Designing a minibinder against an Aliarcobacter LprI family protein

The target, a lysozyme inhibitor LprI family protein from Aliarcobacter: MNRNILILGFTFLIATSSYALDCENAMDTYSLKECAKIDYDKADKKLNKTYKQVMSLLDDEGKELLKKSQRAWITFRDLNAEFQSDSMRGGTGQGLIYTSILTEMTIEREKELSIKLNQ

The starting 69-residue minibinder: MDFDEDPEKAFEYYKKIAEEKGVSSAEVLSGLFEFVKNGSKRYSPKRKVGIIRLLAEELLEELEKEEKQ

Co-folded model of the target and the binder:
Amino acid sequence: MNRNILILGFTFLIATSSYALDCENAMDTYSLKECAKIDYDKADKKLNKTYKQVMSLLDDEGKELLKKSQRAWITFRDLNAEFQSDSMRGGTGQGLIYTSILTEMTIEREKELSIKLNQ
Amino acid sequence: MDFDEDPEKAFEYYKKIAEEKGVSSAEVLSGLFEFVKNGSKRYSPKRKVGIIRLLAEELLEELEKEEKQ
Repeated sequence: MNRNILILGFTFLIATSSYALDCENAMDTYSLKECAKIDYDKADKKLNKTYKQVMSLLDDEGKELLKKSQRAWITFRDLNAEFQSDSMRGGTGQGLIYTSILTEMTIEREKELSIKLNQ
Repeated sequence: MDFDEDPEKAFEYYKKIAEEKGVSSAEVLSGLFEFVKNGSKRYSPKRKVGIIRLLAEELLEELEKEEKQ
């Protein structure tokens, strides 16, 4: 049994985790892009949770209305983020702006849907 | 120049450079600053400085390429 391999593998994983991205102090291009993705993923996960909770409260007709409105909202969100980021077309800044707008719109959508959970 | 915790100073630095290139450059950069400011509730001051630097430097580099065509 090779105990040294397990110790080294475990130590390496811990060390790499210790150097994980710090979004509080992000200033370089790589960190800023990764932090924007992290922010979006968090907002998206929260919206998906709220969407499922609201769906569970609705009858069949209400479920269909929510599905349709959500699909239309996703299309608008993506087109709006594309439009708002176009001034930086072709550069790293375009992707950063795009993801940031997706995030802000997703946060706002989650708050809008969550109103149903308080009714 | 190190602006680590002051997004306003970072913006003013790049705005001054953009003004040397023309009014349209300064207007684009002002719009970028408003974008950072509108998202500012989630961003630390250091992150805002980093975003301003990244966007401003990329914009100014593209403008220089267009001038030398």

The target site combines a nonpolar patch (Leu32, Met88, Leu96, Ile97, Ile101), acidic Asp39 and Glu104, and loops around Met27 and Thr92. The binder meets it with helices 2 and 3 and their connecting loop. All structures and binding effects here are predicted by computation, not measured in a laboratory.

Replacements are always in the binder. Each design is made from and compared with the working design, the best so far, initially the starting sequence.

What does Leu32Phe + Leu55Gln do, when both leucines touch target Met88 and Ile97, and Leu55 also meets target Gly93?

Result: The pair is computed to be unfavorable. Both new residues keep only target Met88, so poorer coverage of the nonpolar patch is a likely cause.

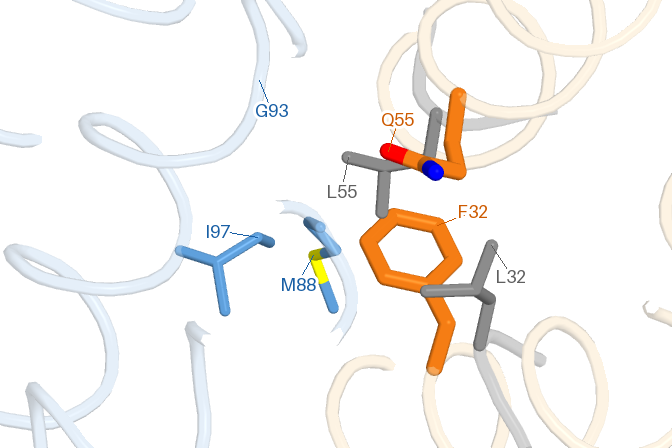
Leu55Gln + Leu32Phe near target Met88, Gly93 and Ile97, with old side chains gray, new ones orange and target residues blue. Only one of the repeated predictions is pictured each time, with dashes for its possible hydrogen bonds; the discussion ignores those that don't recur across predictions.

How does Arg42Ser + Arg47Glu + Glu58Val + Leu60Arg fare? Both original arginines form salt bridges with target Asp39, Glu58 hydrogen-bonds to the backbone of target Thr92 and Gly93, and Leu60 has no steady partner.

Result: It is predicted to be very harmful, leaving no reliable binding pose. Losing polar anchors while putting an acid near target Asp39 may explain this.

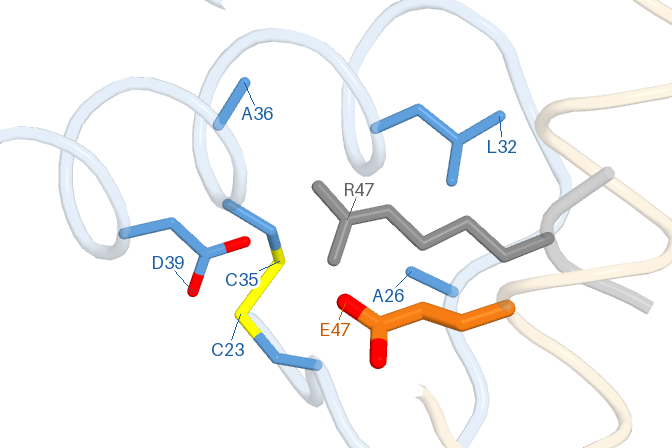
Arg47Glu beside target Cys35, Ala36 and Asp39.

What about Arg47Asp + Glu58Ser, which alters the salt bridge from Arg47 and the same backbone-binding glutamate but spares Arg42?

Result: This is expected to reduce affinity sharply, and the binder's placement becomes uncertain. At least one of the two original side chains appears important.

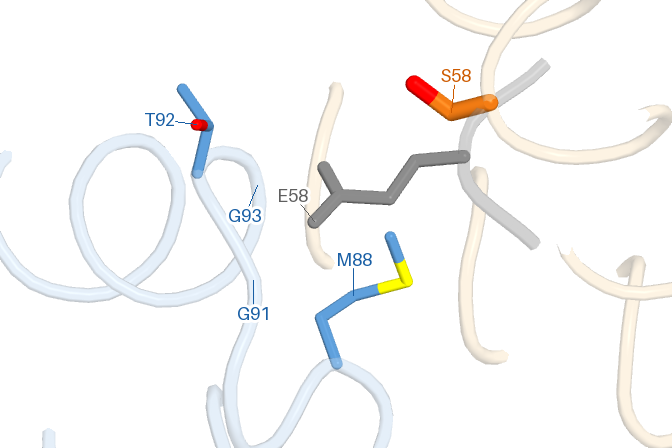
Glu58Ser, laid onto the working design's pose, near target Met88, Thr92 and Gly93.

What follows from Gly39Lys + Arg47Val + Leu54Gln + Leu55Phe? Gly39 grazes target Glu104, Arg47 pairs with target Asp39, Leu54 rests on target Thr29 and Leu32, and Leu55 covers the nonpolar patch.

Result: The set is computed to be strongly unfavorable, with no dependable pose. Valine cannot make a salt bridge, though any of the replacements could contribute.

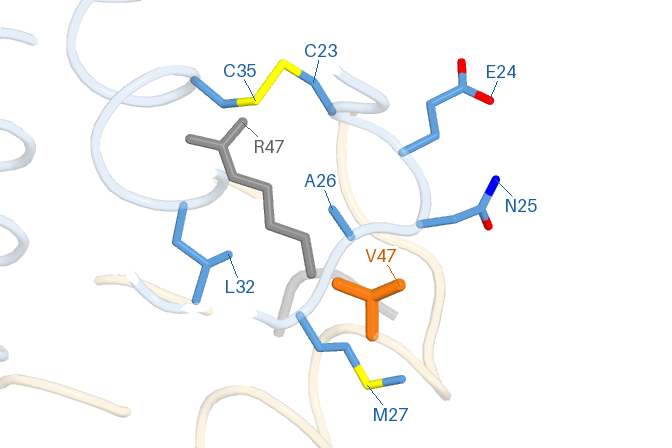
Arg47Val near target Ala26, Leu32 and Cys35.

How does Asp4Asn + Lys46Arg compare, given that Asp4 brushes target Met27 and Lys46 lies against target Asn25 and Met27?

Result: It is predicted to be harmful. Arg46 adds a hydrogen bond to target Asn25, but the binder shifts, gaining contacts through Val28 and Leu29 while Phe35 leaves target Ser100 and Ile101. The losses may outweigh the gains.

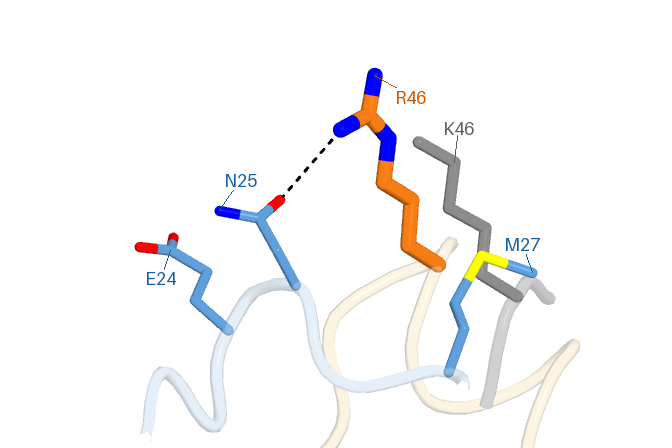
Lys46Arg with target Glu24, Asn25 and Met27.

What happens with Phe35Leu + Arg47Met + Gly50Val + Arg53Lys? Phe35 in helix 2 covers target Ile97, Ser100 and Ile101, Arg47 holds its salt bridge, and Gly50 and Arg53 skim target Met27.

Result: A large reduction in affinity is expected, and no clear pose emerges. Methionine lacks arginine's charge and valine may crowd the space glycine leaves, but neither effect is isolated.

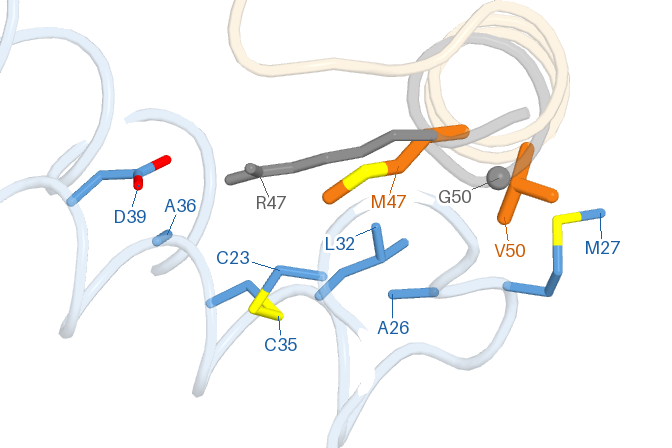
Arg47Met + Gly50Val near target Met27, Leu32 and Asp39.

What does Phe35Asn + Leu54Met do, exchanging the ring on target Ile97, Ser100 and Ile101 and the leucine on target Thr29 and Leu32?

Result: The change is computed to be unfavorable. Met54 additionally reaches target Leu96, but Asn35 only grazes target Glu104, and binder Tyr43 loses its hydrogen bond to target Ser100. Small, polar asparagine probably covers the patch poorly.

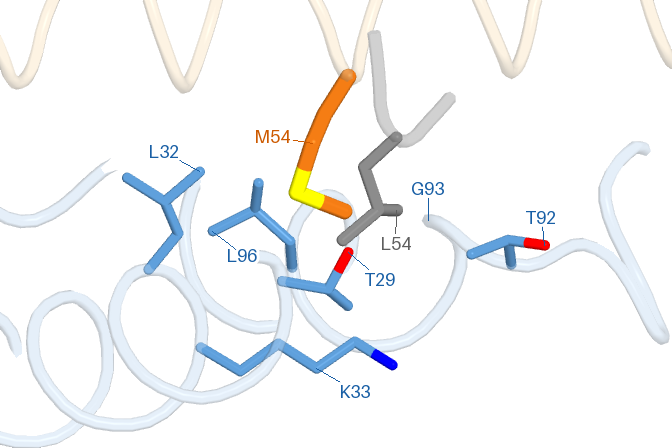
Leu54Met among target Thr29, Leu32 and Leu96.

How does Ser44Ala + Leu55Glu fare, where loop residue Ser44 hydrogen-bonds to the backbone of target Glu24 and Leu55 meets target Met88, Gly93 and Ile97?

Result: It is predicted to be highly harmful, with the pose unresolved. Alanine has no hydroxyl to offer, and burying a charge against nonpolar residues is probably costly.

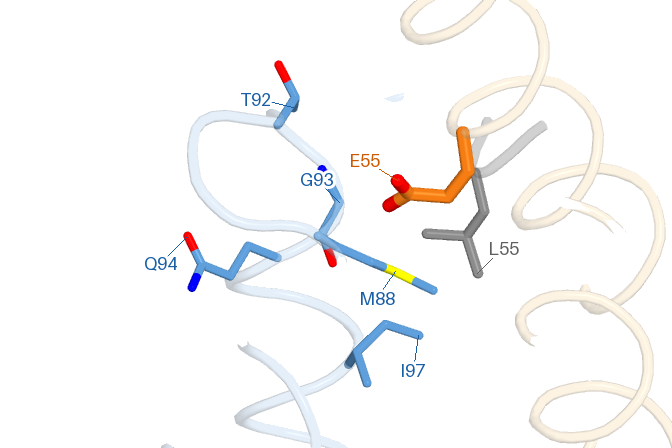
Leu55Glu near target Met88, Gly93 and Ile97.

What of Gly39Tyr + Lys46Thr + Arg47Trp + Leu55Ile? In that order, the old residues graze target Glu104, touch target Asn25 and Met27, pair with target Asp39 and sit on the nonpolar patch.

Result: Together they are expected to reduce affinity greatly. No trustworthy pose is available to explain why, although the missing Arg47 charge is again a suspect.

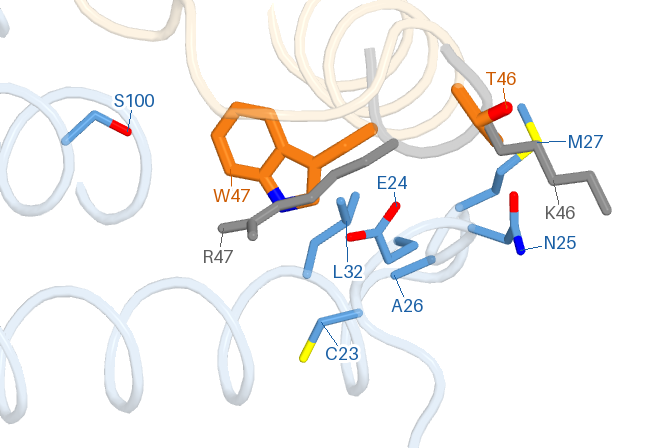
Arg47Trp + Lys46Thr around target Asn25, Ala26 and Met27.

What comes of Asp4Leu + Ser44His + Glu58Tyr + Leu59Trp? Ser44 and Glu58 bond to the target backbone, while Asp4 and Leu59 lightly touch target Met27 and Met88, respectively.

Result: This design is computed to be very unfavorable and cannot be placed reliably. Bulky rings may fit badly where serine and glutamate meet the backbone.

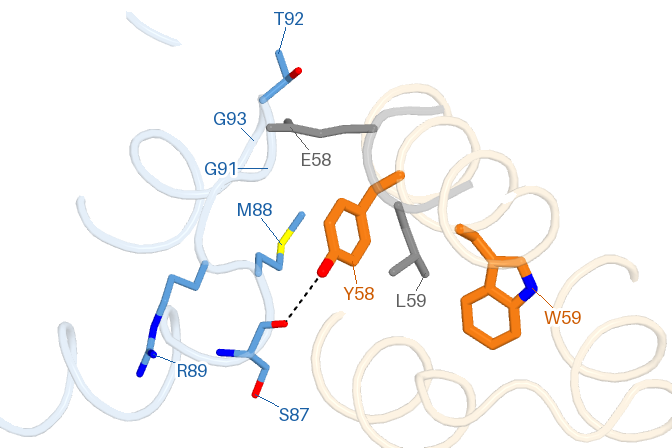
Glu58Tyr + Leu59Trp beside target Ser87, Met88 and Thr92.

What does Val49Ile + Leu54Ala change along helix 3, where Val49 contacts target Met27 and Leu54 contacts target Thr29 and Leu32?

Result: The pair is predicted to be harmful. Ile49 only brushes target Met27, and Ala54 scarcely reaches target Leu32 and Leu96, suggesting that alanine leaves space unfilled.

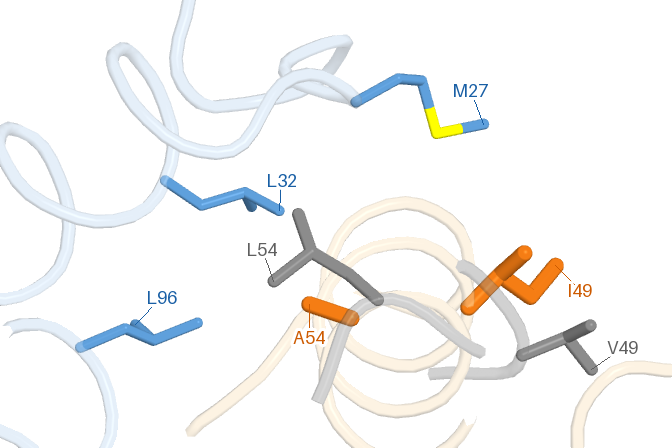
Leu54Ala + Val49Ile near target Met27, Leu32 and Leu96, with the old binder laid onto the new pose.

How about Arg53Tyr + Leu55Ile, replacing an arginine that skims target Met27 and the leucine on the nonpolar patch?

Result: A steep loss of affinity is expected, with no settled pose. Isoleucine is nonpolar too but branches nearer the backbone, so shape may matter at position 55, unless the tyrosine is responsible.

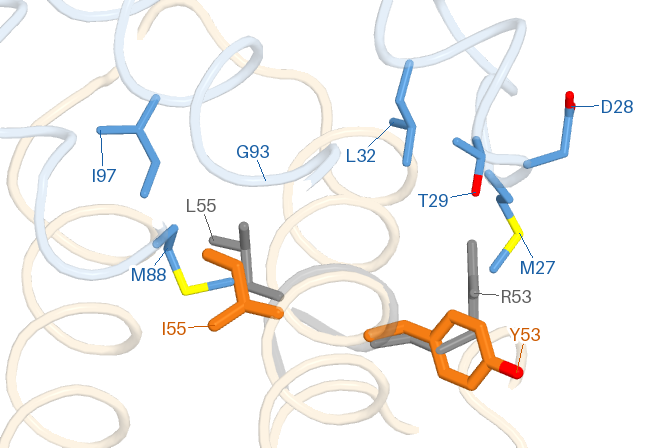
Leu55Ile + Arg53Tyr, laid onto the working design's pose, near target Met27, Met88 and Ile97.

What does Ser44Glu + Glu58Asp do, given the old residues' hydrogen bonds to the target backbone at Glu24, Thr92 and Gly93?

Result: It is computed to be strongly unfavorable, and the binding geometry is uncertain. Aspartate may be too short to reach the loop, while Glu44 could repel target Glu24.

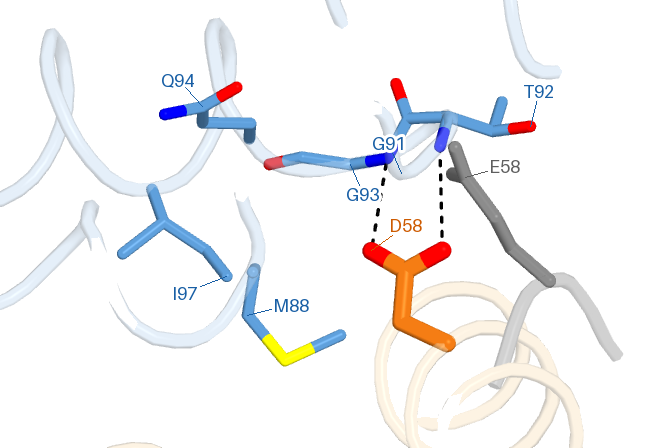
Glu58Asp next to target Gly91, Thr92 and Gly93.

How does Val36Ile + Gly39Ile fare in helix 2, where Val36 has no lasting target contact and Gly39 grazes target Glu104?

Result: It is predicted to be helpful and becomes the working design. Ile39 settles against target Ser100 and Ile101 while Ile36 stays off the target, so the added packing is a plausible cause. Binder Arg42 also trades target Asp39 for Glu108, and binder Leu32 and Phe35 lose some contact.

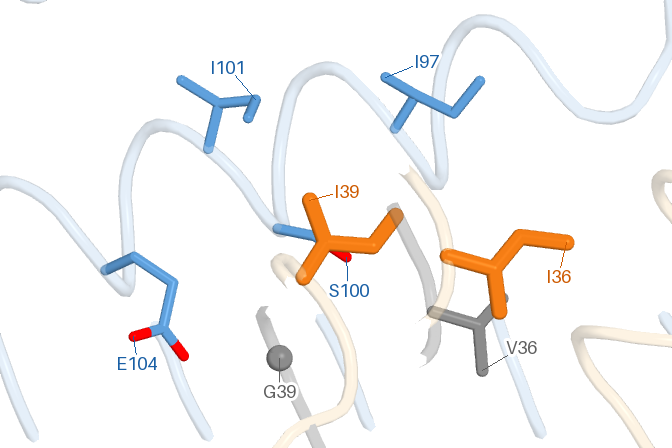
Gly39Ile + Val36Ile with target Ser100, Ile101 and Glu104.

What follows from Gly31Lys + Ile51Leu + Leu54Phe + Leu59Lys? Ile51 touches target Leu96 and Leu54 touches target Thr29 and Leu32, while Gly31 and Leu59 have no steady partners here.

Result: The set is expected to enhance affinity and is carried forward. Phe54 keeps leucine's contacts and adds target Lys33, Thr92, Gly93 and Leu96, and Lys59 hydrogen-bonds to the backbone of target Ser87. Leu51 stays on target Leu96, and Lys31 remains free. The broad ring and new bond probably outweigh losing the links from Tyr43 to target Ser100 and from Leu55 to target Met88.

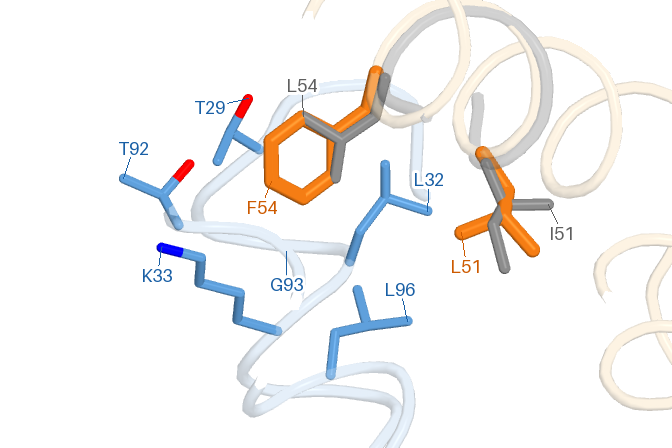
Leu54Phe + Ile51Leu among target Leu32, Lys33, Thr92 and Leu96.

What happens with Tyr43Leu + Arg47Val + Gly50Val + Leu51Phe? Tyr43 and Gly50 make only glancing contacts, Arg47 meets target Ala26, Cys35 and Asp39, and Leu51 rests on target Leu96.

Result: This is predicted to be very harmful, with no credible pose. Removing the salt bridge and crowding the face of helix 3 are both possible reasons.

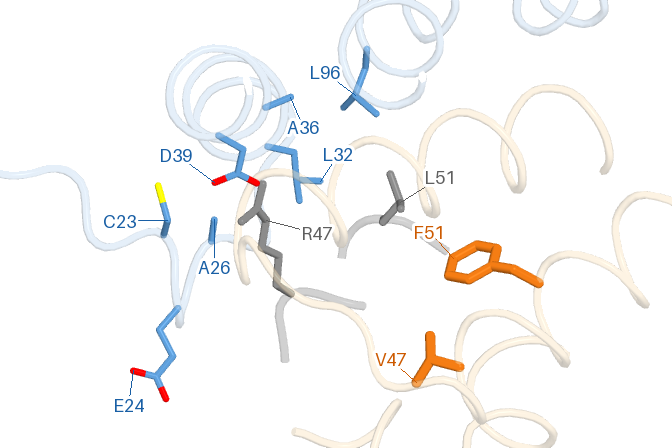
Arg47Val + Leu51Phe, laid onto the working design's pose, near target Ala26, Asp39 and Leu96.

How does Ser24Lys + Phe35Leu compare, when Ser24 has no steady target contact and Phe35 now only brushes target Gln84?

Result: The pair is computed to be strongly favorable and joins the working design. Leu35 lies against target Ile97, binder Lys59 gains target Met88, and Lys24 finds no regular partner. Leucine may fit the remodelled interface better, though the lysine could contribute. The earlier poor showing of Phe35Leu came with different companions and surroundings.

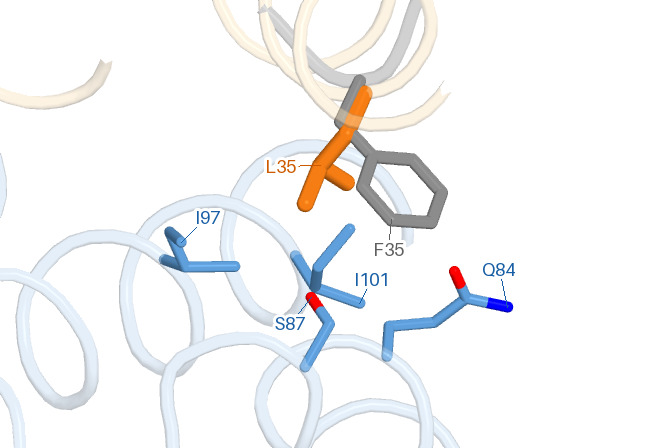
Phe35Leu near target Gln84, Ile97 and Ile101.

What does Ile39Val + Leu55Gln do, where Ile39 now spans target Ile97, Ser100 and Ile101, and Leu55 touches target Gly93 and Ile97?

Result: It is expected to reduce affinity greatly and is not kept. Val39 retains only target Ser100, and binder Glu58 and Lys59 lose target Met88. Gln55 still touches target Ile97 and hydrogen-bonds to the backbone of target Gly93, which apparently cannot repay the lost nonpolar contact.

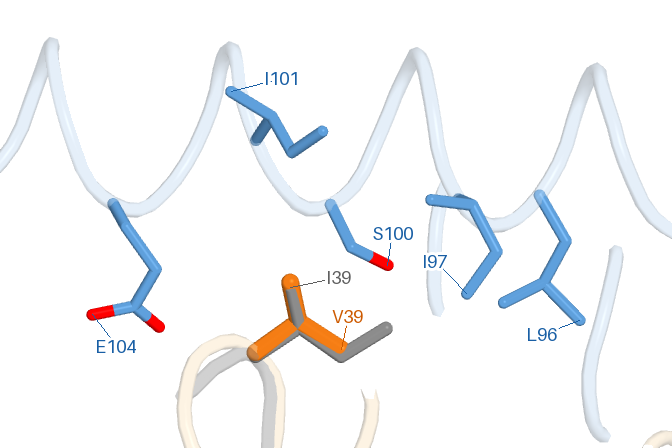
Ile39Val beside target Ile97, Ser100 and Ile101.

The best design overall carries Ser24Lys + Gly31Lys + Phe35Leu + Val36Ile + Gly39Ile + Ile51Leu + Leu54Phe + Leu59Lys. It is computed to be far more favorable than the start, with a confidently modelled interface.

Its sequence: MDFDEDPEKAFEYYKKIAEEKGVKSAEVLSKLFELIKNISKRYSPKRKVGLIRFLAEEKLEELEKEEKQ

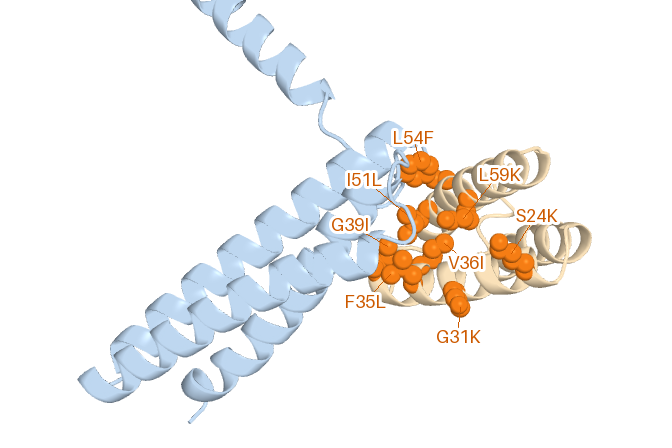
The final complex, with the target pale blue, the binder pale orange and side chains that differ from the start as orange spheres.

What does this target want from a binder? The predictions favor a well-filled nonpolar center: Leu35, Ile39 and Leu55 around target Ile97, Leu51 on target Leu96, and a broad Phe54 ring reaching from target Leu32 to Leu96. Around it they favor positive charges, with Arg47 at target Asp39, Lys41 at target Glu104, and Arg42 at target Glu104 and Glu108. Ser44, Glu58 and Lys59 supply hydrogen bonds to the backbone of the target's loops.

The predictions argue against replacing binder Ser44, Arg47, Leu55 or Glu58, shrinking Ile39 or the side chain at position 54, and putting polar residues on the nonpolar patch. Because every design combines replacements, these preferences are inferred from patterns and contacts, and no single replacement can claim the credit.